# Mutating a nanobody against a DUF4468 protein

The target is a DUF4468 domain-containing protein from Antarcticibacterium, possibly just one domain of it: MKITLLFLLVLTTTSGISQEVYTSHATQHFPSAEVISMDRVITVDDQKITIKSVTNENKVKIQTLQITGKVTNYDNGYSFVEYRCTTRNSRSPSTVIIKKDRPSFITLLQPSLTDHNTLEELKILLDR

The starting binder is a nanobody: QVQLQESGGGLVQPGGSLRLSCAASGSISSINSMGWYRQTPGNQRELVATISNRGVTVYADSLKGRFTISRENAENTVYLQMNSLKPEDTAIYYCKYLSLDDDFKPLNYWGQGTQVTVSS

A model of the two together, with the target as the first chain:
């Protein structure tokens, strides 16, 4: 069993590509702080961020954010990575913010689909 | 379209209790948040409590312990049990329903509000 697990991990990694994987069961919407329960898997590699979301009807939605810029910021002794991203559908740029060490949530900032002059802020609450 | 029917407001003496109800009907999503906000004249609506489709709750810090939100998903109904009511709890209480469309865009719906008055 241990050997099989290690073998599968080696087989699933791509040579020369680093990937971080996060799971989530809830997303907080701001400014109201309302929480929606939804299962998500977030993957981050050098080129893109993929957000796989599963609805209660087991319908799968995949959002792919292409990374166009990456900045490491420091705040109160913690390092954060800020990813500037675009989508395939030519919408306004979005921003993903992840604390480098043991993040508890991922922040997604994106333009509102109903009011292009406002930003929607989501905190994707990570499992742990 | 979602319609919200609020009930349970009224006049109560300090220390009393009320139970608010809000039933959602129409195009109900299985992924949603329901809850309560309140508003006094001249102020913005403020969070009271919300509950997700899987029972995850959020409360305003000052109200935790006195107010309890619950829901019955079979009826698409949310309840707010308000205990130990104080005059400062006097407000219009609005039911709110939040869901996502097929593109995961937020859809917000508000009730018409129900008056809660706490006075001796």
């Amino acid at each position: 069993m241990k050997i099989t697990l290690l073998f599968l991990l080696v087989l699933t990694t791509t040579s020369g590509i680093s990937q971080e994987v996060y799971t989530s069961h809830a997303t907080q919407h701001f400014p109201s702080a309302e929480v929606i329960s939804m299962d998500r898997v977030i993957t981050v590699d050098d080129q893109k961020i993929t957000i796989k979301s599963v609805t209660n009807e087991n319908k799968v939605k995949i959002q792919t954010l292409q990374i166009t810029g990456k900045v490491t910021n420091y705040d109160n002794g913690y390092s954060f990575v800020e990813y500037r991203c675009t989508t395939r559908n030519s919408r306004s740029p979005s921003t993903v913010i992840i604390k480098k060490d043991r993040p508890s949530f991922i922040t997604l900032l994106q333009p509102s689909l109903t009011d292009h002059n406002t930003l929607e802020e989501l905190k994707i609450l990570l499992d742990r | 379209q979602v319609q919200l029917q609020e009930s349970g407001g009224g006049l109560v003496q300090p220390g009393g209790s009320l139970r608010l109800s809000c039933a959602a009907s129409g195009s109900i999503s299985s992924i949603n948040s329901m809850g309560w906000y309140r508003q006094t004249p001249g102020n913005q609506r403020e969070l009271v409590a919300t509950i997700s489709n899987r029972g995850v709750t959020v409360y305003a810090d000052s109200l935790k312990g006195r107010f309890t939100i619950s829901r019955e998903n079979a009826e698409n109904t949310v309840y707010l049990q308000m205990n130990s009511l104080k005059p400062e709890d006097t407000a219009i209480y609005y039911c709110k329903y939040l869901s996502l469309d097929d593109d995961f865009k937020p859809l917000n719906y508000w009730g018409q509000g129900t008056q809660v008055t706490v006075s001796s």

The site centers on a target strand running through E34, V35, I36 and S37 into a loop at M38 and D39. That stretch offers hydrophobic side chains between two acidic ones. The target's R40, T55, N56, K61, L113 and E120 also lie within the binder's reach.

All structures and binding effects here come from prediction, with none measured in a lab. Residues are numbered sequentially along each chain, without an antibody numbering scheme. Every mutation is in the binder, and each mutant is built on and compared with the parent, the best design so far.

1. I31->V/S52->K/N108->K. In CDR1, I31 rests against the target's M38, T55 and N56. S52, in CDR2, touches target V35 and I36 and hydrogen-bonds to S37, while N108 in CDR3 grazes target E34. The mutant's predicted binding falls far short of the parent's. It has no reliable pose. Lysine may be too long for serine's spot against the strand, but the three mutations can't be separated.

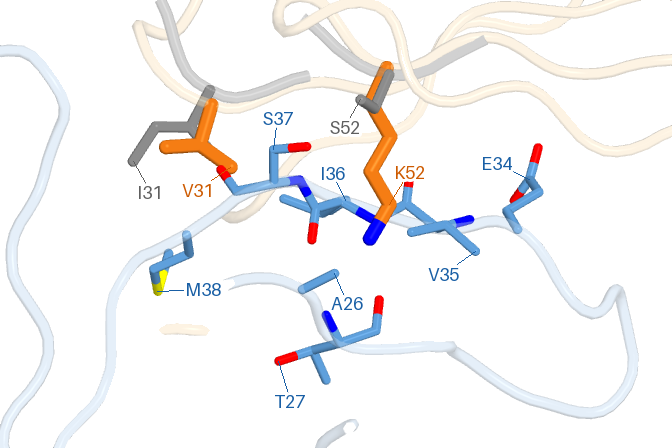
I31->V and S52->K laid onto the parent's pose near target V35, I36, S37 and M38, with old side chains gray, new ones orange and target residues blue. The close-ups each come from a single predicted structure, whose polar contacts are dashed; some don't hold up in repeat predictions, and the text doesn't count them.

2. S30->R/S52->F/V58->T. S30 touches the target's N56 and bonds to it through the backbone, S52 bonds to target S37, and V58 in CDR2 leans on target V35. The predicted binding outlook is strongly negative. No convincing complex forms. A ring at 52 could crowd the strand, and threonine makes a greasy contact partly polar.

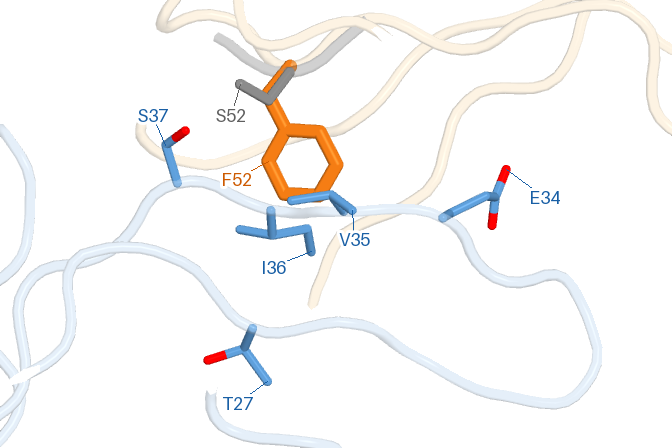
S52->F overlaid on the parent's pose beside target V35, I36 and S37.

3. S30->H/L98->V/F104->Q. S30 meets the target's N56. In CDR3, L98 lies against target E34 and I36, and F104 against target M38, S53, T55 and K61. According to the prediction, this mutant binds better than the parent, and it becomes the new parent.

H30 only brushes N56, and V98 keeps the E34 contact. Q104 still touches M38 and T55 and adds a hydrogen bond to target R40, which phenylalanine's side chain cannot make. Elsewhere, binder T50 gains contact with target V35 and a bond to its backbone, and V58 reaches target Q28. Binder Y37 loses its hold on E34, and K96 its close packing there. The R40 bond is a plausible reason for the gain, though no mutation is tested alone.

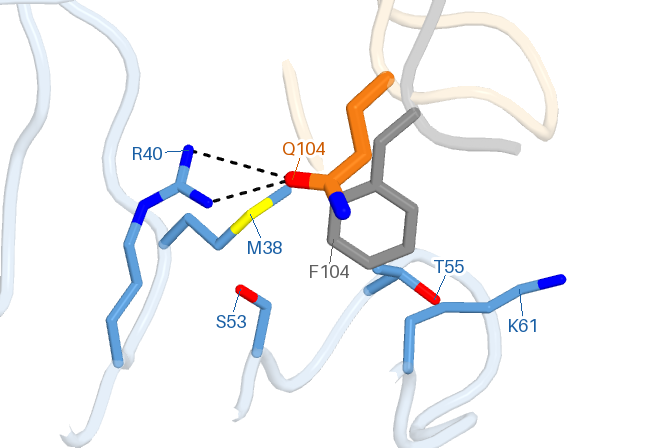
F104->Q with target M38, R40, S53, T55 and K61.

4. S29->N/V58->S/K105->I. S29 in CDR1 skims the target's N56, and V58 sits against target Q28 and V35. K105 in CDR3 touches target L113 and, in this parent, forms a salt bridge with E120. The mutant's modelled hold on the target is much weaker. Its placement is uncertain, perhaps because serine gives up hydrophobic surface and isoleucine cannot pair with a glutamate.

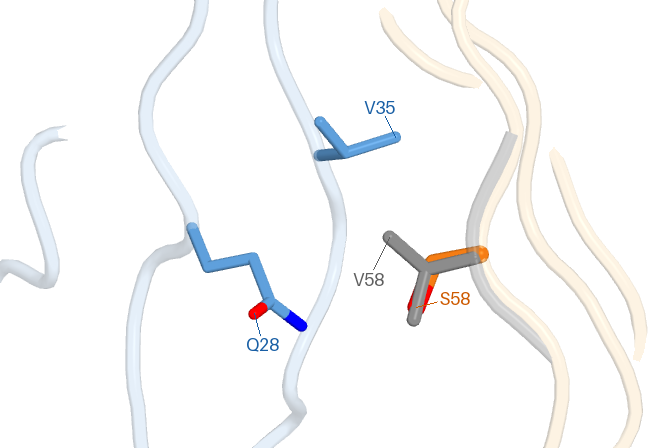
V58->S placed on the parent's pose next to target Q28 and V35.

5. S33->T. This CDR1 serine hydrogen-bonds to the backbone of the target's V35. In silico, affinity improves over the parent, so T33 is carried forward. Threonine keeps the bond. Binder Y37 trades a bond to the backbone of target S32 for one to E34, K96 settles against E34 again, and L100 gains target M38. Binder T50 loses its E34 contact and its bond to V35. The extra methyl may steady the hydroxyl and nudge the binder into a better seat.

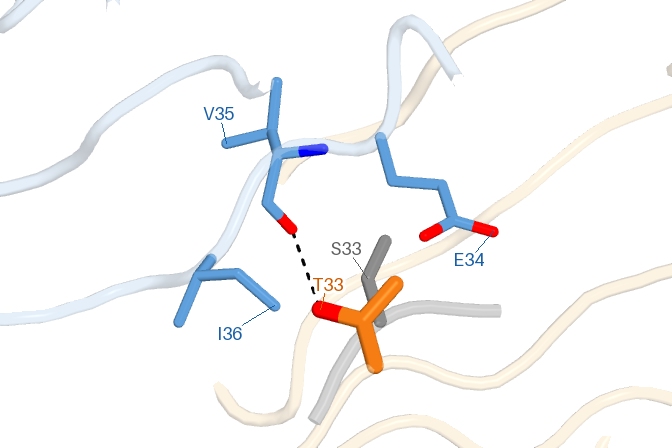
S33->T alongside target E34, V35 and I36.

6. S52->T. The same swap now comes to the CDR2 serine that bonds to the target's S37. Relative to the parent, predicted binding deteriorates sharply. T52 keeps the bond and adds contact with target V35 and I36, and Q104 touches target M38. But binder V56 leaves V35, K96 loses its packing against target E34, and Q104 loses its bond to target R40. Even one added methyl here seems enough to shift the rest of the interface.

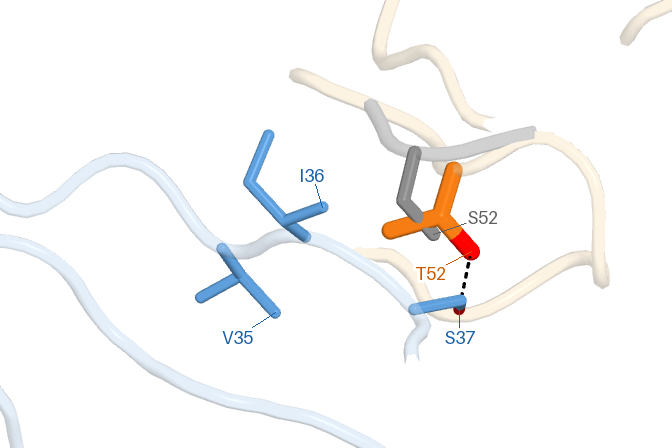
S52->T alongside target V35, I36 and S37.

7. R54->Y/Q104->F/K105->H. R54 in CDR2 lies against the target's S37 and forms a salt bridge with D39. Q104 bonds to target R40, and K105 pairs with target E120. The mutant is predicted to underperform the parent badly. The model cannot place it with confidence. Phenylalanine served at 104 in the starting design, so losing the two positive charges is the likelier problem.

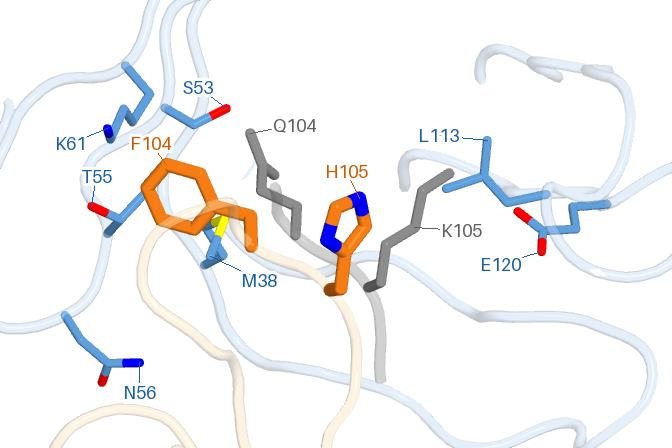
Q104->F and K105->H on the parent's pose, near target M38, T55, K61, L113 and E120.

8. K105->F. The lysine touches the target's L113 and pairs with E120. The computed outlook for binding is very poor, and no dependable pose emerges. A phenyl ring could in principle cover a leucine, but it offers a carboxylate no charge partner. This single mutation suggests that hydrophobic contact cannot replace the salt bridge.

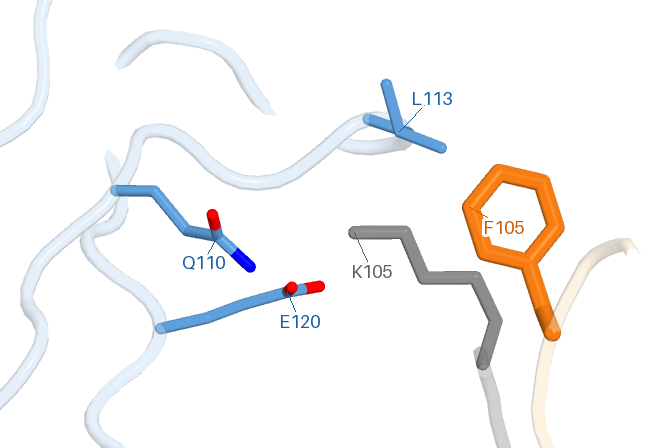
K105->F superimposed on the parent's pose by target Q110, L113 and E120.

9. R54->S/Q104->N/K105->D. These residues bond to the target's D39, R40 and E120, respectively. The prediction has this mutant binding far worse than the parent. Its pose is unreliable. Serine drops a charge, asparagine shortens the amide's reach, and aspartate would put a negative charge near E120, so any of them could contribute.

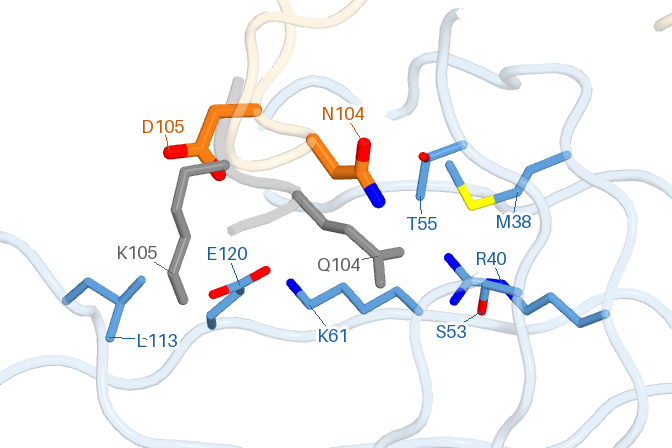
Q104->N and K105->D with target M38, R40, L113 and E120.

10. S52->D. The serine's partner is the target's S37. In this mutant, the predicted grip on the target is much weaker. Yet D52 bonds to both the side chain and backbone of S37, and binder V98 gains contact with target I36. The contacts don't explain the drop. One possibility is the cost of partly burying a negative charge on an already acidic stretch.

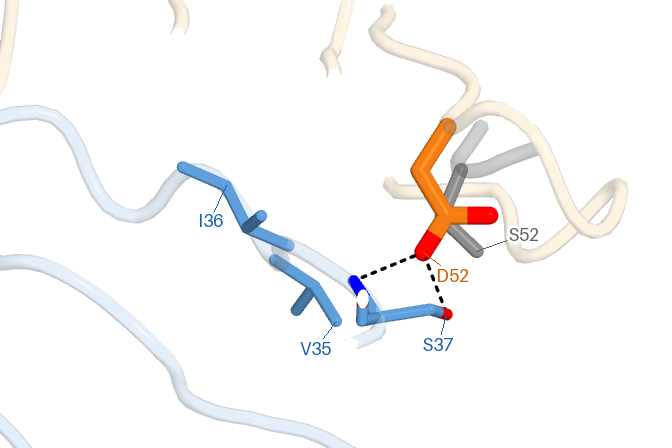
S52->D beside target V35, I36 and S37.

11. S52->Y/R54->N/Q104->L. S52 bonds to the target's S37, R54 pairs with D39, and Q104 bonds to R40. Computed affinity declines steeply from the parent's, with no trustworthy pose. Tyrosine is probably too large where even threonine fares poorly. Asparagine also lacks the charge for D39, and leucine has no polar group for R40.

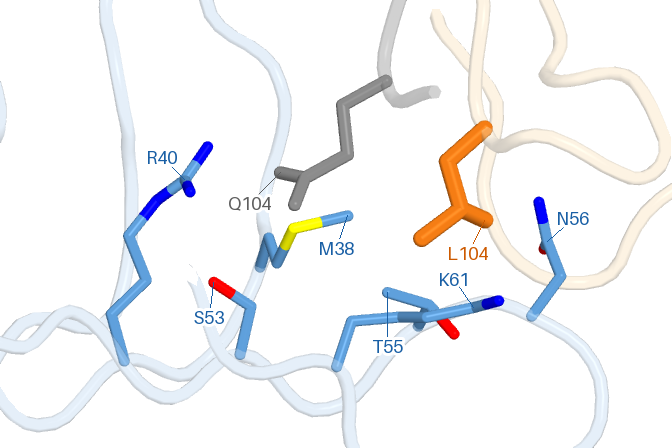
Q104->L laid onto the parent's pose near target M38, R40, T55 and K61.

12. V98->S. In this parent, the CDR3 valine makes only glancing contact with the target's E34 and I36. Predicted binding worsens greatly, and the complex is left unresolved. Such light contacts hardly account for that. Since leucine and valine both support a pose, a hydrophobic residue here may help shape CDR3 or shelter the nearby salt bridge between binder K96 and target E34.

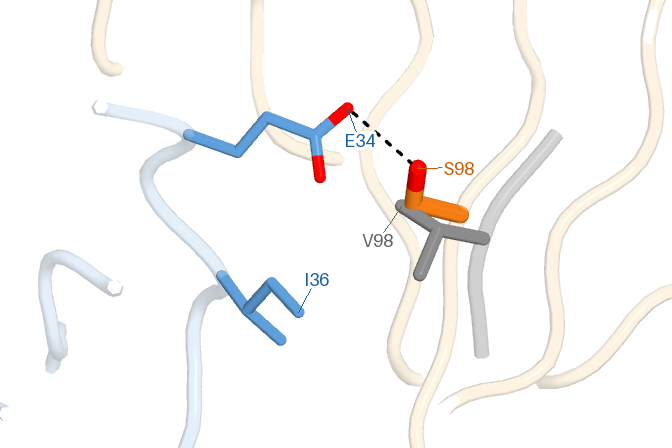
V98->S with target E34 and I36.

13. T33->R. The threonine bonds to the backbone of the target's V35. This mutant trails the parent by a wide margin in predicted binding. It finds no credible pose. Although target E34 offers an opposite charge nearby, arginine is probably too long for a place where a short hydroxyl meets the main chain.

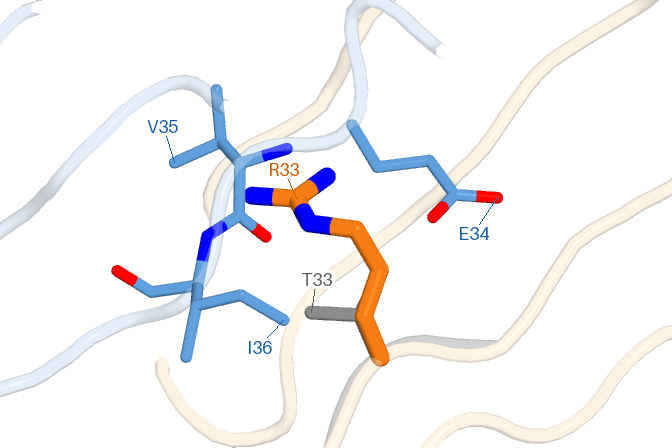
T33->R overlaid on the parent's pose at target E34, V35 and I36.

14. H30->S/R54->Y/V58->N. H30 now makes a backbone hydrogen bond to the target's N56, R54 pairs with target D39, and V58 covers target V35. The modelled binding outlook is heavily unfavorable, and the docking is uncertain. Serine made the same kind of bond in the starting design, so suspicion falls more on the lost charge at 54 and the polar amide at 58.

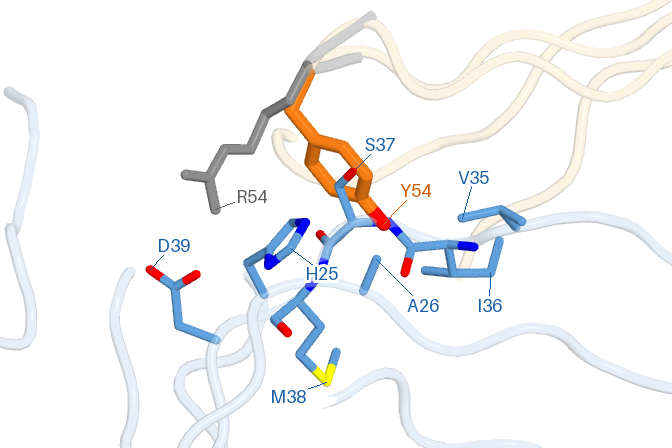
R54->Y placed on the parent's pose near target S37, M38 and D39.

15. N53->Q/L100->V/Q104->K. N53 in CDR2 just brushes the target's S37. L100 in CDR3 nestles against target I36 and M38, and Q104 bonds to target R40. By the prediction, the mutant binds much less well than the parent. No pose stands out. Valine may be too short to span the hydrophobic pair, and lysine could be repelled by R40.

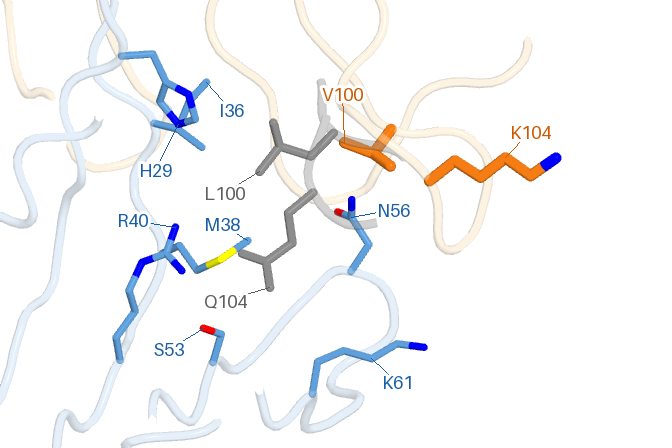
L100->V and Q104->K on the parent's pose, with target I36, M38, R40 and K61.

16. D102->Y. This CDR3 aspartate sits at the edge of contact with the target's K61. The binder's predicted hold becomes far weaker, without a secure pose. The slight contact doesn't explain so large a change. Aspartate may attract K61 from a distance or support the loop's turn, and tyrosine may do neither.

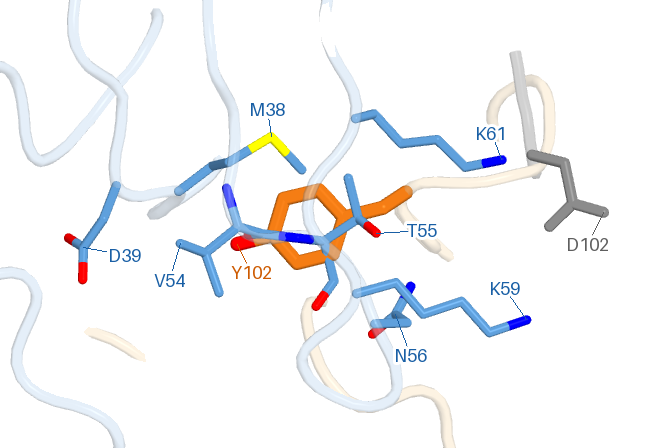
D102->Y superimposed on the parent's pose near target T55, N56, K59 and K61.

17. T33->D. The threonine's partner is the backbone of the target's V35. In silico, affinity drops far below the parent's, and the model settles on no clear arrangement. Aspartate is short, but it has no hydroxyl to donate a hydrogen bond and would bring a negative charge near target E34. With arginine also faring poorly, the position seems to favor a small, neutral hydroxyl.

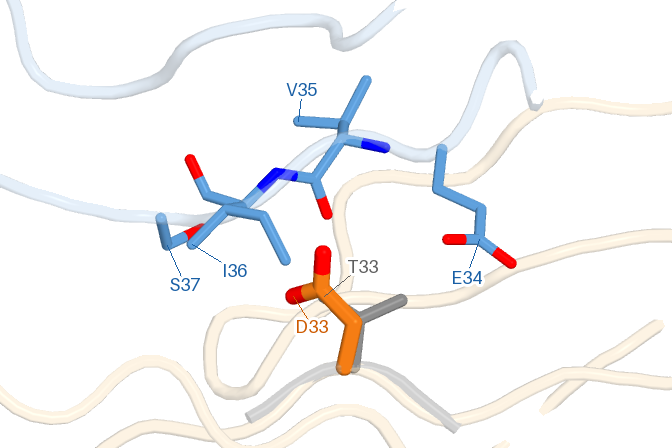
T33->D laid onto the parent's pose by target E34, V35, I36 and S37.

18. T33->I/R54->F/L100->N. T33 bonds to the backbone of target V35, R54 pairs with target D39, and L100 covers target I36 and M38. Against the parent, predicted binding deteriorates severely. There is no reliable complex to inspect. The mutations remove a hydroxyl, a charge and a hydrophobic side chain, and each loss could plausibly matter.

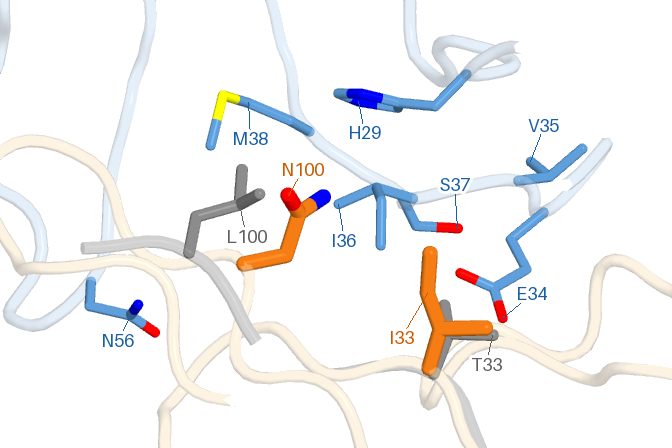
L100->N and T33->I overlaid on the parent's pose near target V35, I36 and M38.

The best design overall is mutant 5, which carries S30->H/S33->T/L98->V/F104->Q. It is predicted to bind far better than the starting nanobody, though confidence in its interface is only moderate.

Its sequence is: QVQLQESGGGLVQPGGSLRLSCAASGSISHINTMGWYRQTPGNQRELVATISNRGVTVYADSLKGRFTISRENAENTVYLQMNSLKPEDTAIYYCKYVSLDDDQKPLNYWGQGTQVTVSS

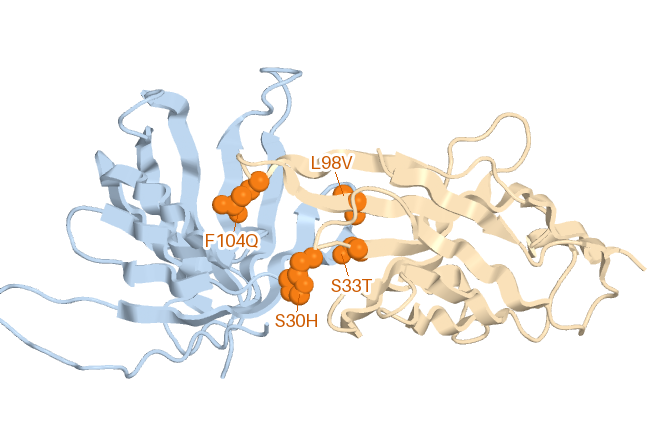
The whole final complex, with the target pale blue, the binder pale orange and the side chains that differ from the start as orange spheres.

So what does this target want? The predictions favor small hydroxyl residues against its central strand: threonine at binder position 33 for the V35 backbone, and serine at 52 for S37. The two are not interchangeable, since the methyl that helps at 33 hurts at 52.

They also favor positive charges facing the target's acids, with binder K96 at E34, R54 at D39 and K105 at E120. Around these, binder Y37 bonds to target E34, Q104 to target R40, and H30 and I31, through backbone bonds, to target N56. Hydrophobic residues complete the fit: I31 against target T55, V56 and V58 on target V35, and L100 across target I36 and M38.

The clearest things to avoid, each predicted from a single mutation, are a charge at binder position 33, threonine or aspartate at 52, serine at 98, and an aromatic ring at 102 or 105. The case for keeping R54, V58, L100 and Q104 is less direct, because they change only in combinations. Extra local contacts do not guarantee better predicted binding here, and lightly touching residues such as V98 and D102 are not free to change.